Substitutions in a minibinder against phage FluMu protein Com

The target was a Streptomyces protein annotated as phage FluMu protein Com, or possibly one domain of it.

Target sequence: MKRCPDCGETKPLNAFYSSQSHTSTTKTSAHCRECSRRRNREYRARNAEAITARRRAARQTPEGLRKSRDRDLRRHYGISLVDLERMIHAQENRCGICSDEFTSHKQTHVDHCHRTGSIRGILCATCNLMLGHAKDDQQRLLAAAQYLEPPSW

Starting binder, 66 residues: MRRRRLSPEERRRRRRRIIRELRQFLAEARPDGDEDSRRAIGRFFLGLAARNGDEELAALIRELIR

Folding the sequences together gives this model.
């Protein structure tokens, strides 16, 4: 029987790992198997946290952000980031509806027809949300435009 | 309908830009069977020509993406 100094429990010697370090008057590890395994798990968990933090930071670099957007575009629209940049350039760096100039890449949204999946254009956040709230209903948008006209009387 | 007042020179410059970008799309290698991507790109350029009121450009785009 040997007391584990970490958990304080007295255990049979087979609850300890064998020591190959030679000259000990006890030929077993200092901590029981259970405490030794717990210590190893805690060490590995701490290293996993560091690895996760490093990977998250790499994704936040300009290169990582480009890779992430390229992946999302290919997955959702079947186009690359280079394709998107060409579409924006073809639109003169302006929203397809309001013609306001894009001031950042976060303000560029791919607009697609939900029924057909085709890409209609690249929009600013405001125009993209406007279409979403109108549920892509052309007649609703036309009625809204007419509603906003000043009275003729 | 959104309409811009463009000089004849500005209209020609815009048309050239659109054609240049379309030709770059067409020149790039695409994975086999990626017809949905090609169709999406073609529809984008046709929509752009329509919004610019440029029927001659739209006809040219349809020929280039046949």
């Amino acid at each position: 029987m040997k007391r584990c100094p970490d958990c304080g429990e007295t255990k049979p010697l087979n609850a300890f790992y064998s020591s190959q370090s030679h000259t000990s008057t006890t030929k077993t590890s200092a901590h029981c198997r259970e405490c030794s395994r717990r210590r190893n798990r805690e060490y590995r968990a701490r290293n996993a946290e560091a690895i996760t933090a490093r990977r998250r930071a790499a994704r936040q670099t300009p290169e990582g952000l480009r890779k992430s957007r390229d992946r999302d575009l290919r997955r959702h629209y079947g186009i690359s980031l280079v394709d998107l940049e060409r579409m924006i350039h073809a639109q003169e760096n302006r929203c397809g509806i309001c013609s306001d100039e894009f001031t950042s890449h976060k303000q560029t949204h791919v607009d697609h027809c939900h029924r057909t999946g085709s890409i209609r254009g690249i929009l600013c956040a405001t125009c993209n949300l406007m279409l979403g709230h109108a549920k892509d209903d052309q007649q609703r948008l036309l009625a809204a435009a007419q509603y906003l006209e000043p009275p003729s009387w | 309908m959104r309409r811009r007042r463009l000089s004849p020179e500005e209209r020609r410059r815009r048309r050239r830009r659109i054609i240049r970008e379309l030709r770059q799309f067409l020149a790039e290698a695409r994975p086999d069977g990626d017809e949905d991507s090609r169709r999406a790109i073609g529809r984008f350029f046709l929509g752009l020509a329509a919004r610019n009121g440029d029927e001659e450009l739209a006809a040219l785009i349809r020929e280039l993406i046949r």

The site combined a largely helical stretch of the target, from Arg74 to Glu92, with a loop and strand from Ser118 to Ile122. It offered nonpolar surface at Met87 and Ala90, and charges at Asp83, Arg86 and Glu92. The binder faced it with its first and second helices. Every residue numbered 74 or higher below belongs to the target, and all others to the binder.

The structures and the effects of each substitution were computed, not measured. Each variant was made from, and compared with, the best design up to that point, called the incumbent.

1. The first variant modeled was R17E/R30Q, and it appeared to impair binding severely. Binder Arg17, in the first helix, had hydrogen-bonded to target His89 and lain against Ala90 and Glu92, while Arg30, in a loop, had formed a salt bridge with Asp83. The variant could not be placed reliably on the target. Removing positive charge near both acidic residues, and adding an acid beside Glu92, was a plausible cause, although the substitutions were not separated.

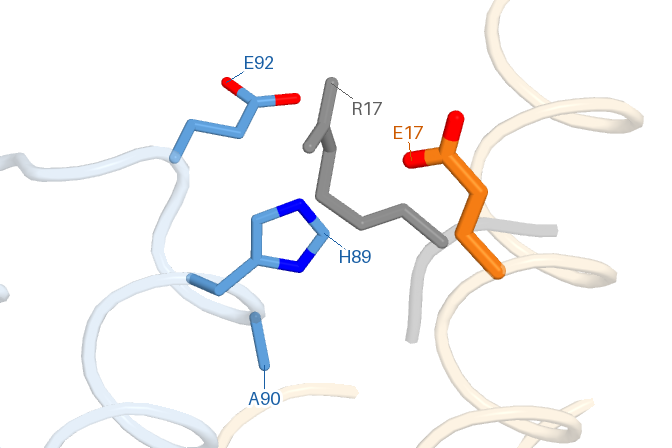
R17E near target His89, Ala90 and Glu92, with the old side chain in gray, the new one in orange and target residues in blue. These views use one predicted model apiece and draw its polar contacts as dashes; the text goes by what most predictions agree on, which may be fewer bonds.

2. The change was F44R/R51P, and the predicted hold on the target was far looser. In the second helix, binder Phe44 had rested on target Met87, Gln91 and Gly121, and Arg51 had hydrogen-bonded to the backbone of Arg120. No dependable bound arrangement emerged. Either substitution could have been responsible, since arginine brought a charge to a largely nonpolar contact and proline tends to break a helix.

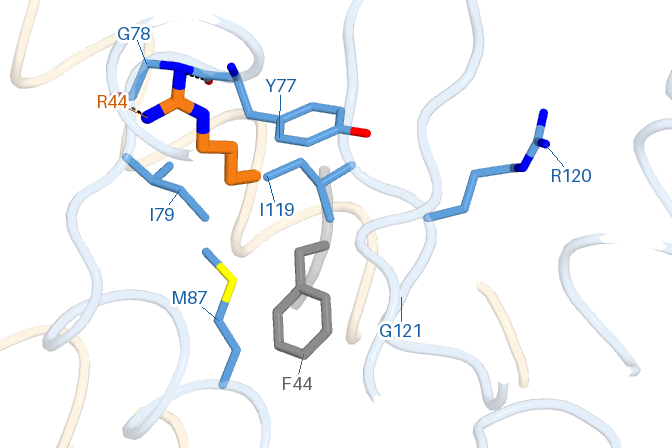
F44R among target residues including Met87, Ile119, Arg120 and Gly121.

3. Against the incumbent, I41V/L48F was predicted to make a much poorer binder. Ile41 and Leu48, on the same face of the second helix, had met target Met87 and Ala90 respectively, whereas the variant's position was uncertain. Shortening one side chain while enlarging the other may have spoiled a close fit, even though both remained hydrophobic.

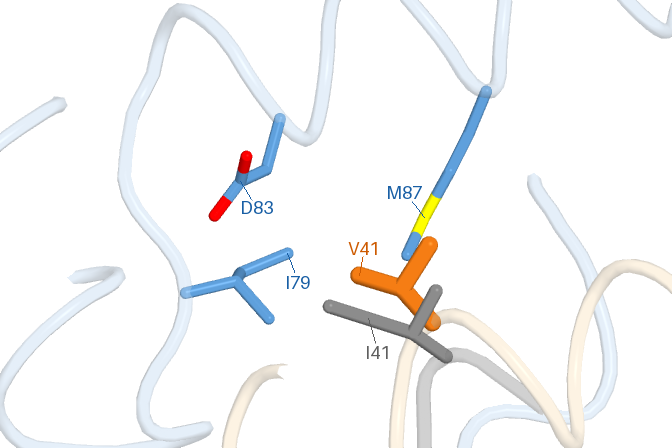
I41V beside target Ile79, Asp83 and Met87.

4. When Q24D was modeled, it appeared to leave binding essentially unaffected. Gln24 of the first helix had lain against target Arg86, which the shorter aspartate only grazed, and binder Leu48 gained contact with Gln91. An acid near the arginine thus brought no evident benefit, and the starting design remained the incumbent.

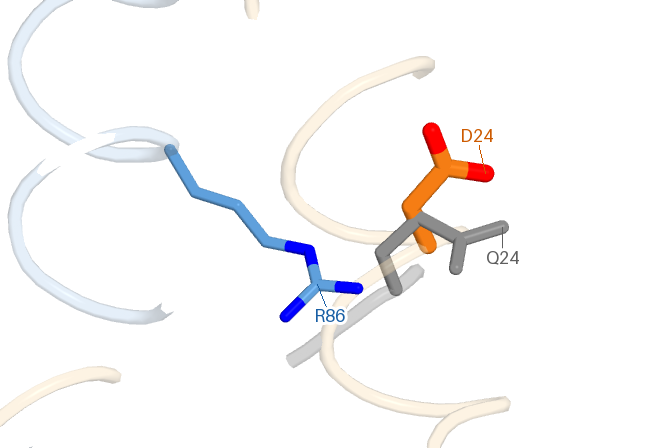
Q24D beside target Arg86.

5. With E21D/Q24N, the computed hold was looser. Binder Glu21, in the first helix, had stretched across target Arg86, His89 and Ala90. Aspartate kept the hydrogen bond to His89 but packed only against Ala90, and Asn24 lost the contact that glutamine had made with Arg86. Binder Arg17 also drew away from Ala90 and Glu92. Since a shorter residue at position 24 had been tolerated, reduced reach at position 21 seemed the likelier cause.

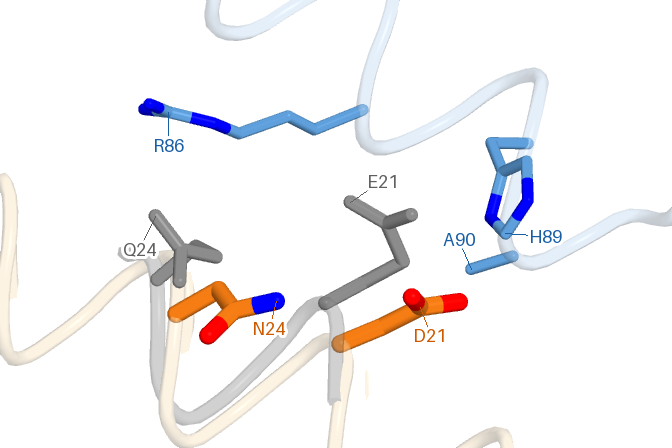
E21D/Q24N facing target Arg86, His89 and Ala90.

6. Relative to the incumbent, R4F/R51Y was expected to bind less well. Binder position 4, in the N-terminal loop, made no lasting contact with either side chain. Tyr51 gave up the arginine's hydrogen bond to the backbone of target Arg120 and merely brushed Gly96, while a salt bridge appeared between binder Arg13 and Glu92. The contacts suggested a poor fit for tyrosine, without excluding an effect of Phe4.

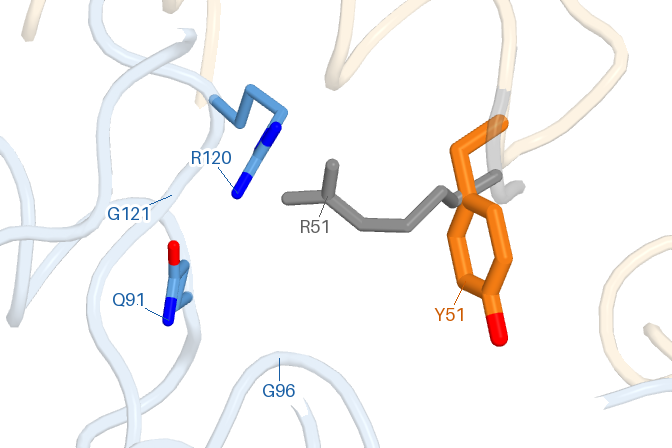
R51Y near target Gln91, Gly96, Arg120 and Gly121.

7. Modeling of R2T/R4N indicated little effect on binding. Binder Arg2 had made only glancing contact with target Ile97, and neither Thr2 nor Asn4 engaged the target steadily. These loop positions apparently contributed little, and the substitutions were not kept.

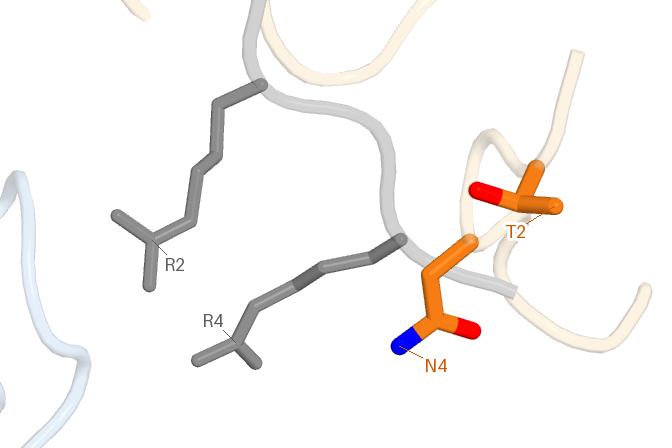
R2T/R4N, with the old binder laid onto the new pose and no target residue near enough to be drawn.

8. The substitution was R14E, and the predicted grip weakened. Arg14 of the first helix had formed a salt bridge with target Glu92, so the reversal set two carboxylates close together. Other contacts shifted as well: binder Arg30 lost its salt bridge to Asp83, and Ser37 gained a hydrogen bond there. Repulsion from Glu92 was the simplest explanation.

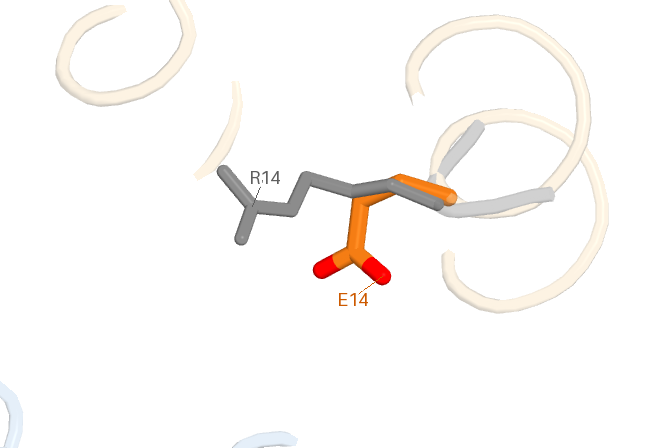
R14E, with the old binder superimposed on the new pose and no target residue within drawing range.

9. Compared with the incumbent, F44H/L48I was predicted to bind far more poorly. The contacts of binder Phe44 with target Met87, Gln91 and Gly121, and of Leu48 with Ala90, gave way to a complex too uncertain to interpret. Histidine is smaller and more polar than phenylalanine, and isoleucine branches closer to the backbone than leucine. The result suggested that this face of the second helix needed particular nonpolar shapes, but did not show which substitution mattered more.

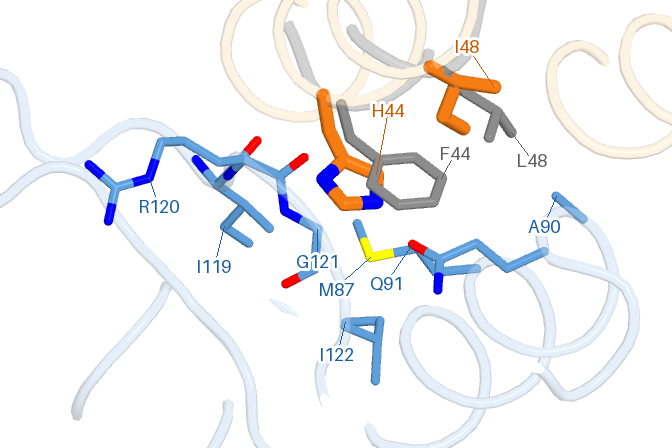
F44H/L48I laid onto the earlier design's pose, near target Met87, Ala90, Gln91 and Ile119 to Ile122.

10. The variant modeled next was G47A, and it appeared to enhance binding. Binder Gly47 had made no persistent contact, whereas the new methyl group lightly touched target Arg120. Binder Leu48 gained contact with Gln91, and Arg13 and Arg14 made new contacts with Glu92. Alanine favors a helix more than glycine does, so it may have steadied the second helix while filling a small gap. This variant became the incumbent.

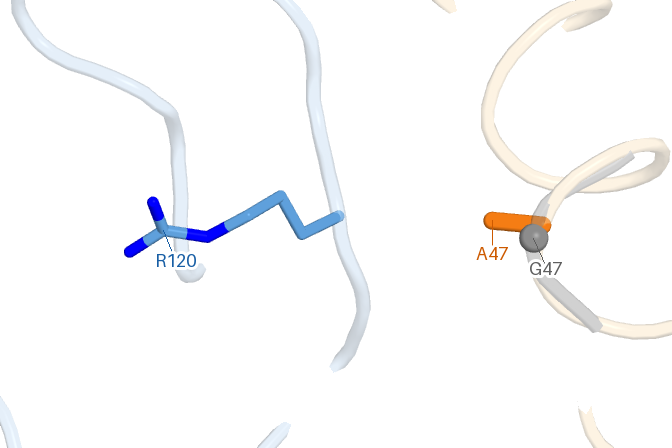
G47A beside target Arg120.

11. The change was D36R/R43D, and the computed hold was tighter. Binder Asp36 had lacked a regular partner, but Arg36 reached from the second helix to hydrogen-bond with the backbone of target Arg75 and His76. Carbonyl groups near the end of a helix are natural acceptors for arginine. Asp43 lay against Ser118 and hydrogen-bonded to it, where the incumbent's Arg43 had only skimmed Ser118 and Ile119. Binder Ala47 also settled against Arg120, and Arg51 gained a hydrogen bond to Gln91. Either substitution could have supplied the gain, and both were carried forward with G47A.

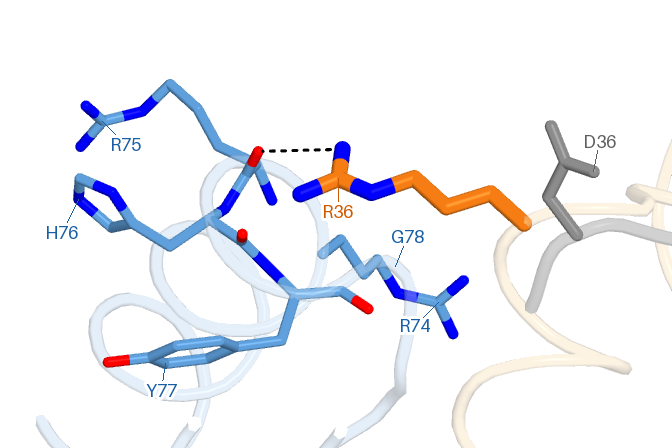
D36R alongside target Arg74, Arg75, His76, Tyr77 and Gly78.

12. Against that incumbent, F25L/S37K was predicted to make a better binder. Leu25, in the first helix, lay against target Asp83 and Arg86 as phenylalanine had. In the second helix, Lys37 exchanged the serine's hydrogen bond to the Gly78 backbone for a salt bridge with Asp83, which binder Arg30 relinquished. Phe44 gained contact with Ile122. A better-placed positive charge, an easier fit for leucine, or both could have helped, and the pair joined the incumbent.

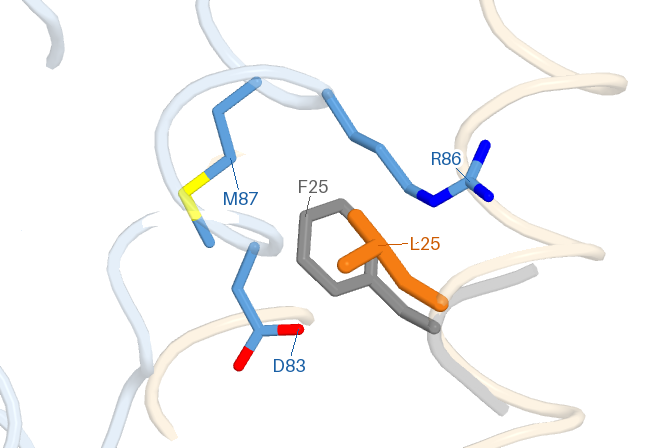
F25L near target Asp83, Arg86 and Met87.

13. When R3Y/L25F was modeled, binding appeared to be impaired. In the binder's N-terminal loop, Tyr3 grazed target Ile97, where arginine had made no stable contact. The restored Phe25 kept the contacts with Asp83 and Arg86 and added Met87. Contacts were gained rather than lost, so they did not explain the decline.

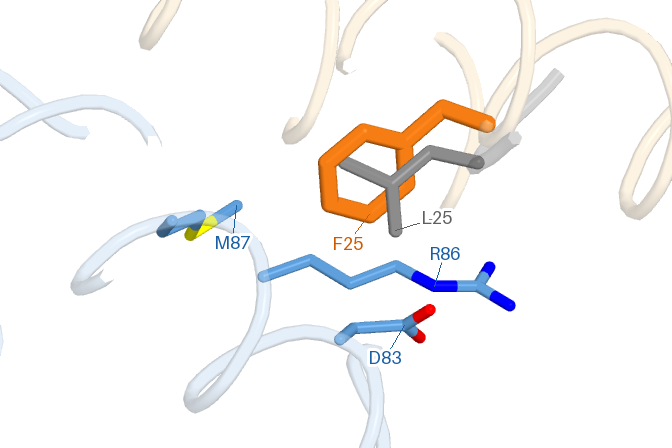
L25F near target Asp83, Arg86 and Met87.

14. With E21Y/L25F, the expected hold was much looser. Binder Tyr21 still lay against target His89 and Ala90, but lacked the glutamate's salt bridge to Arg86 and hydrogen bond to His89. Phe25 scarcely reached Asp83 and Arg86, Gln24 lost its contact with Arg86, and Arg36 lost a hydrogen bond to the Arg74 backbone. Two aromatic rings one helical turn apart may have kept the first helix from seating well.

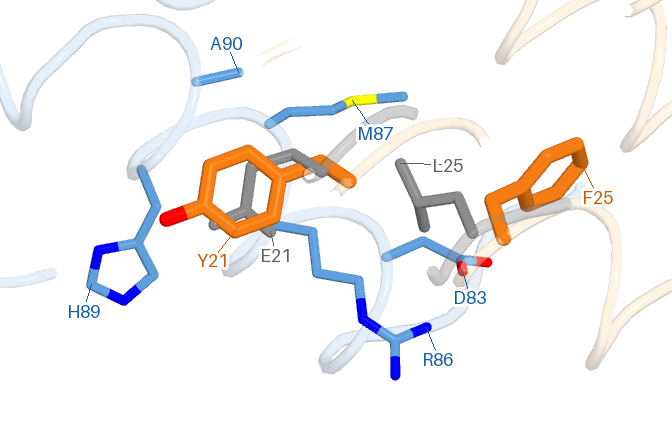
E21Y/L25F facing target Asp83, Arg86, Met87, His89 and Ala90.

15. I18S/E21Y was predicted to bind about as well as the incumbent. Binder Ser18 lost the isoleucine's faint contact with target Ala90. Tyr21 again lacked the glutamate's polar bonds, but this time covered Arg86 as well as His89 and Ala90. Those bonds therefore seemed dispensable, and the cost of tyrosine appeared to depend on its neighbors, here the smaller Ser18 and Leu25. The incumbent was retained.

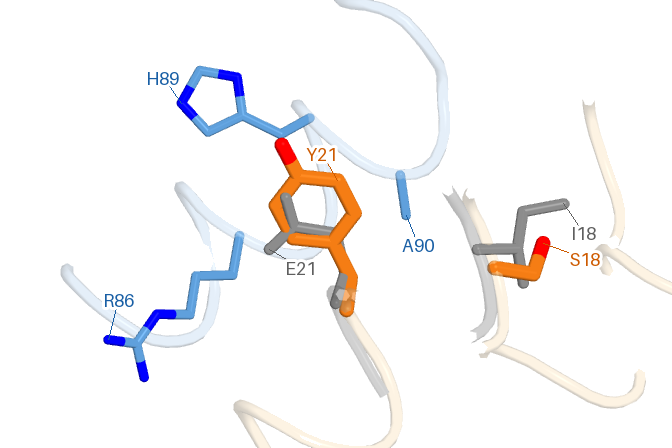
I18S/E21Y near target Arg86, His89 and Ala90.

16. In the model, R14N/R51H left binding largely unaffected. Binder Asn14 only brushed target Glu92 in place of a salt bridge, and His51 only brushed Arg120 in place of hydrogen bonds to its backbone and to Gln91. New hydrogen bonds from binder Arg17 to the backbone of His89 and Ala90 may have compensated. Neither arginine seemed essential, which suggested that the earlier Glu14, and perhaps Tyr51, had suffered from the side chain introduced. The pair was not adopted.

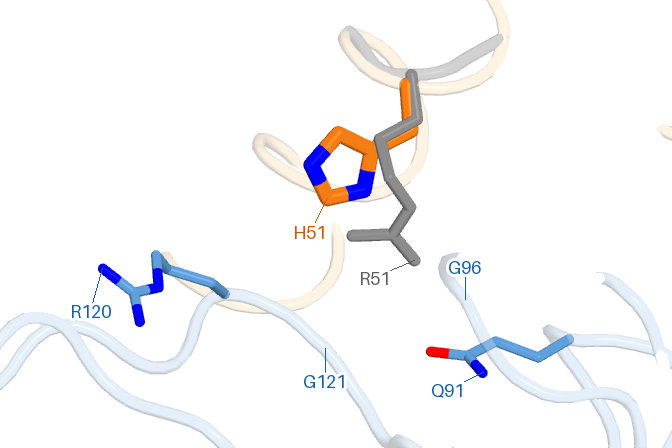
R51H near target Gln91, Gly96, Arg120 and Gly121.

17. The substitution was L48N, and the predicted hold loosened. Binder Leu48 had covered target Ala90, whereas asparagine made only marginal contact with Ala90 and Gln91. This variant isolated position 48 and supported a need for nonpolar packing there, presumably because an amide is a poor partner for the methyl group of alanine.

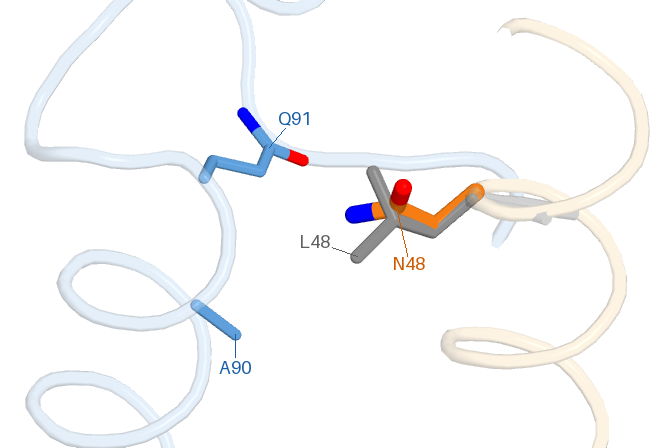
L48N beside target Ala90 and Gln91.

18. Against the incumbent, R3Y alone was predicted to leave the binder about unchanged. Tyr3 lightly touched target Ile97 and Ser99, where Arg3 had found no steady partner, and it was not kept. Its neutrality pointed to L25F as the likely liability in variant 13, and so to a preference for leucine at position 25 in this background.

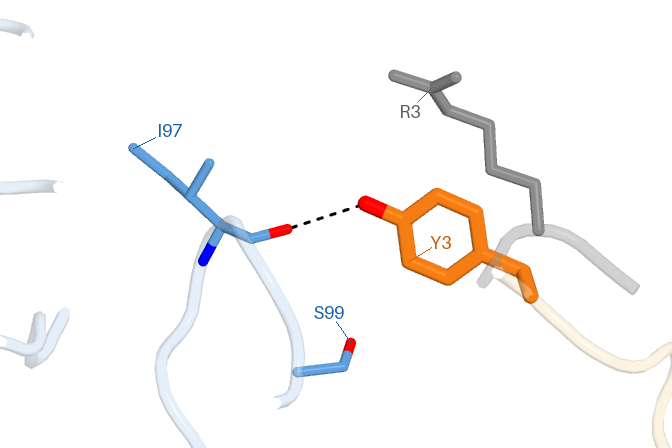
R3Y near target Ile97 and Ser99.

19. The variant modeled here was E28Q, and binding appeared much the same. Glu28 of the first helix had sat close to the like charge of target Asp83, while Gln28 made no lasting contact. Relieving this apparent repulsion brought no clear gain, perhaps because nearby positive charges already offset it, and the incumbent stood.

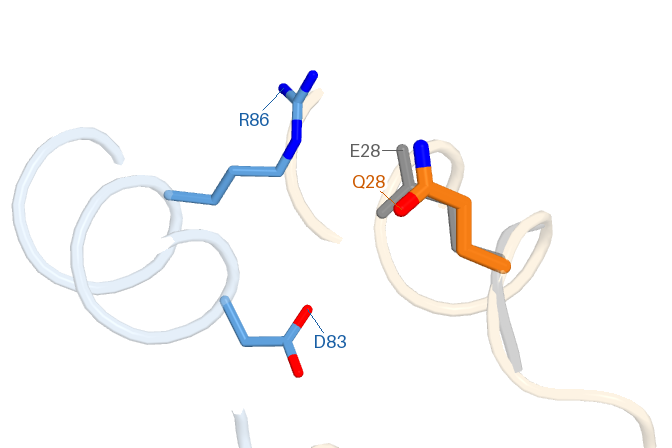
E28Q near target Asp83 and Arg86.

The best design overall was variant 12, which carried F25L/D36R/S37K/R43D/G47A. It was predicted to bind far better than the starting design, and its interface was modeled with confidence.

Final binder: MRRRRLSPEERRRRRRRIIRELRQLLAEARPDGDERKRRAIGDFFLALAARNGDEELAALIRELIR

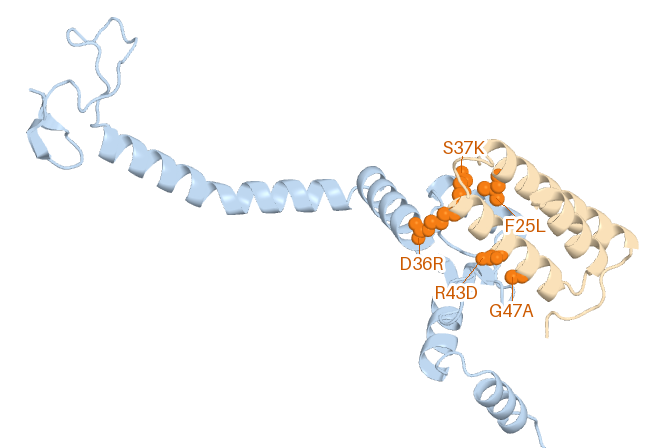
The whole final complex, with the target in pale blue, the binder in pale orange and the side chains that differ from the start as orange spheres.

The predictions favored a closely fitted nonpolar face on the binder's second helix: Phe44 against target Met87, Gln91 and the strand around Gly121, Phe45 and Leu48 against Ala90, and alanine rather than glycine at position 47 beside Arg120. Around this core they favored Arg36 donating hydrogen bonds to the backbone of target Arg74 to His76, Lys37 paired with Asp83, and Asp43 bonded to Ser118, although none of these was tested alone. On the first helix, they favored leucine at position 25, a side chain at position 21 long enough to span target Arg86 to Ala90, and positive or neutral residues facing Glu92.

They disfavored acids at binder position 14 and possibly 17, aromatic rings at both 21 and 25, and every variant that replaced Phe44 or Leu48, even with a similar residue. Proline and tyrosine at position 51 were also suspect. The N-terminal loop and position 28 offered little predicted gain with the substitutions tried.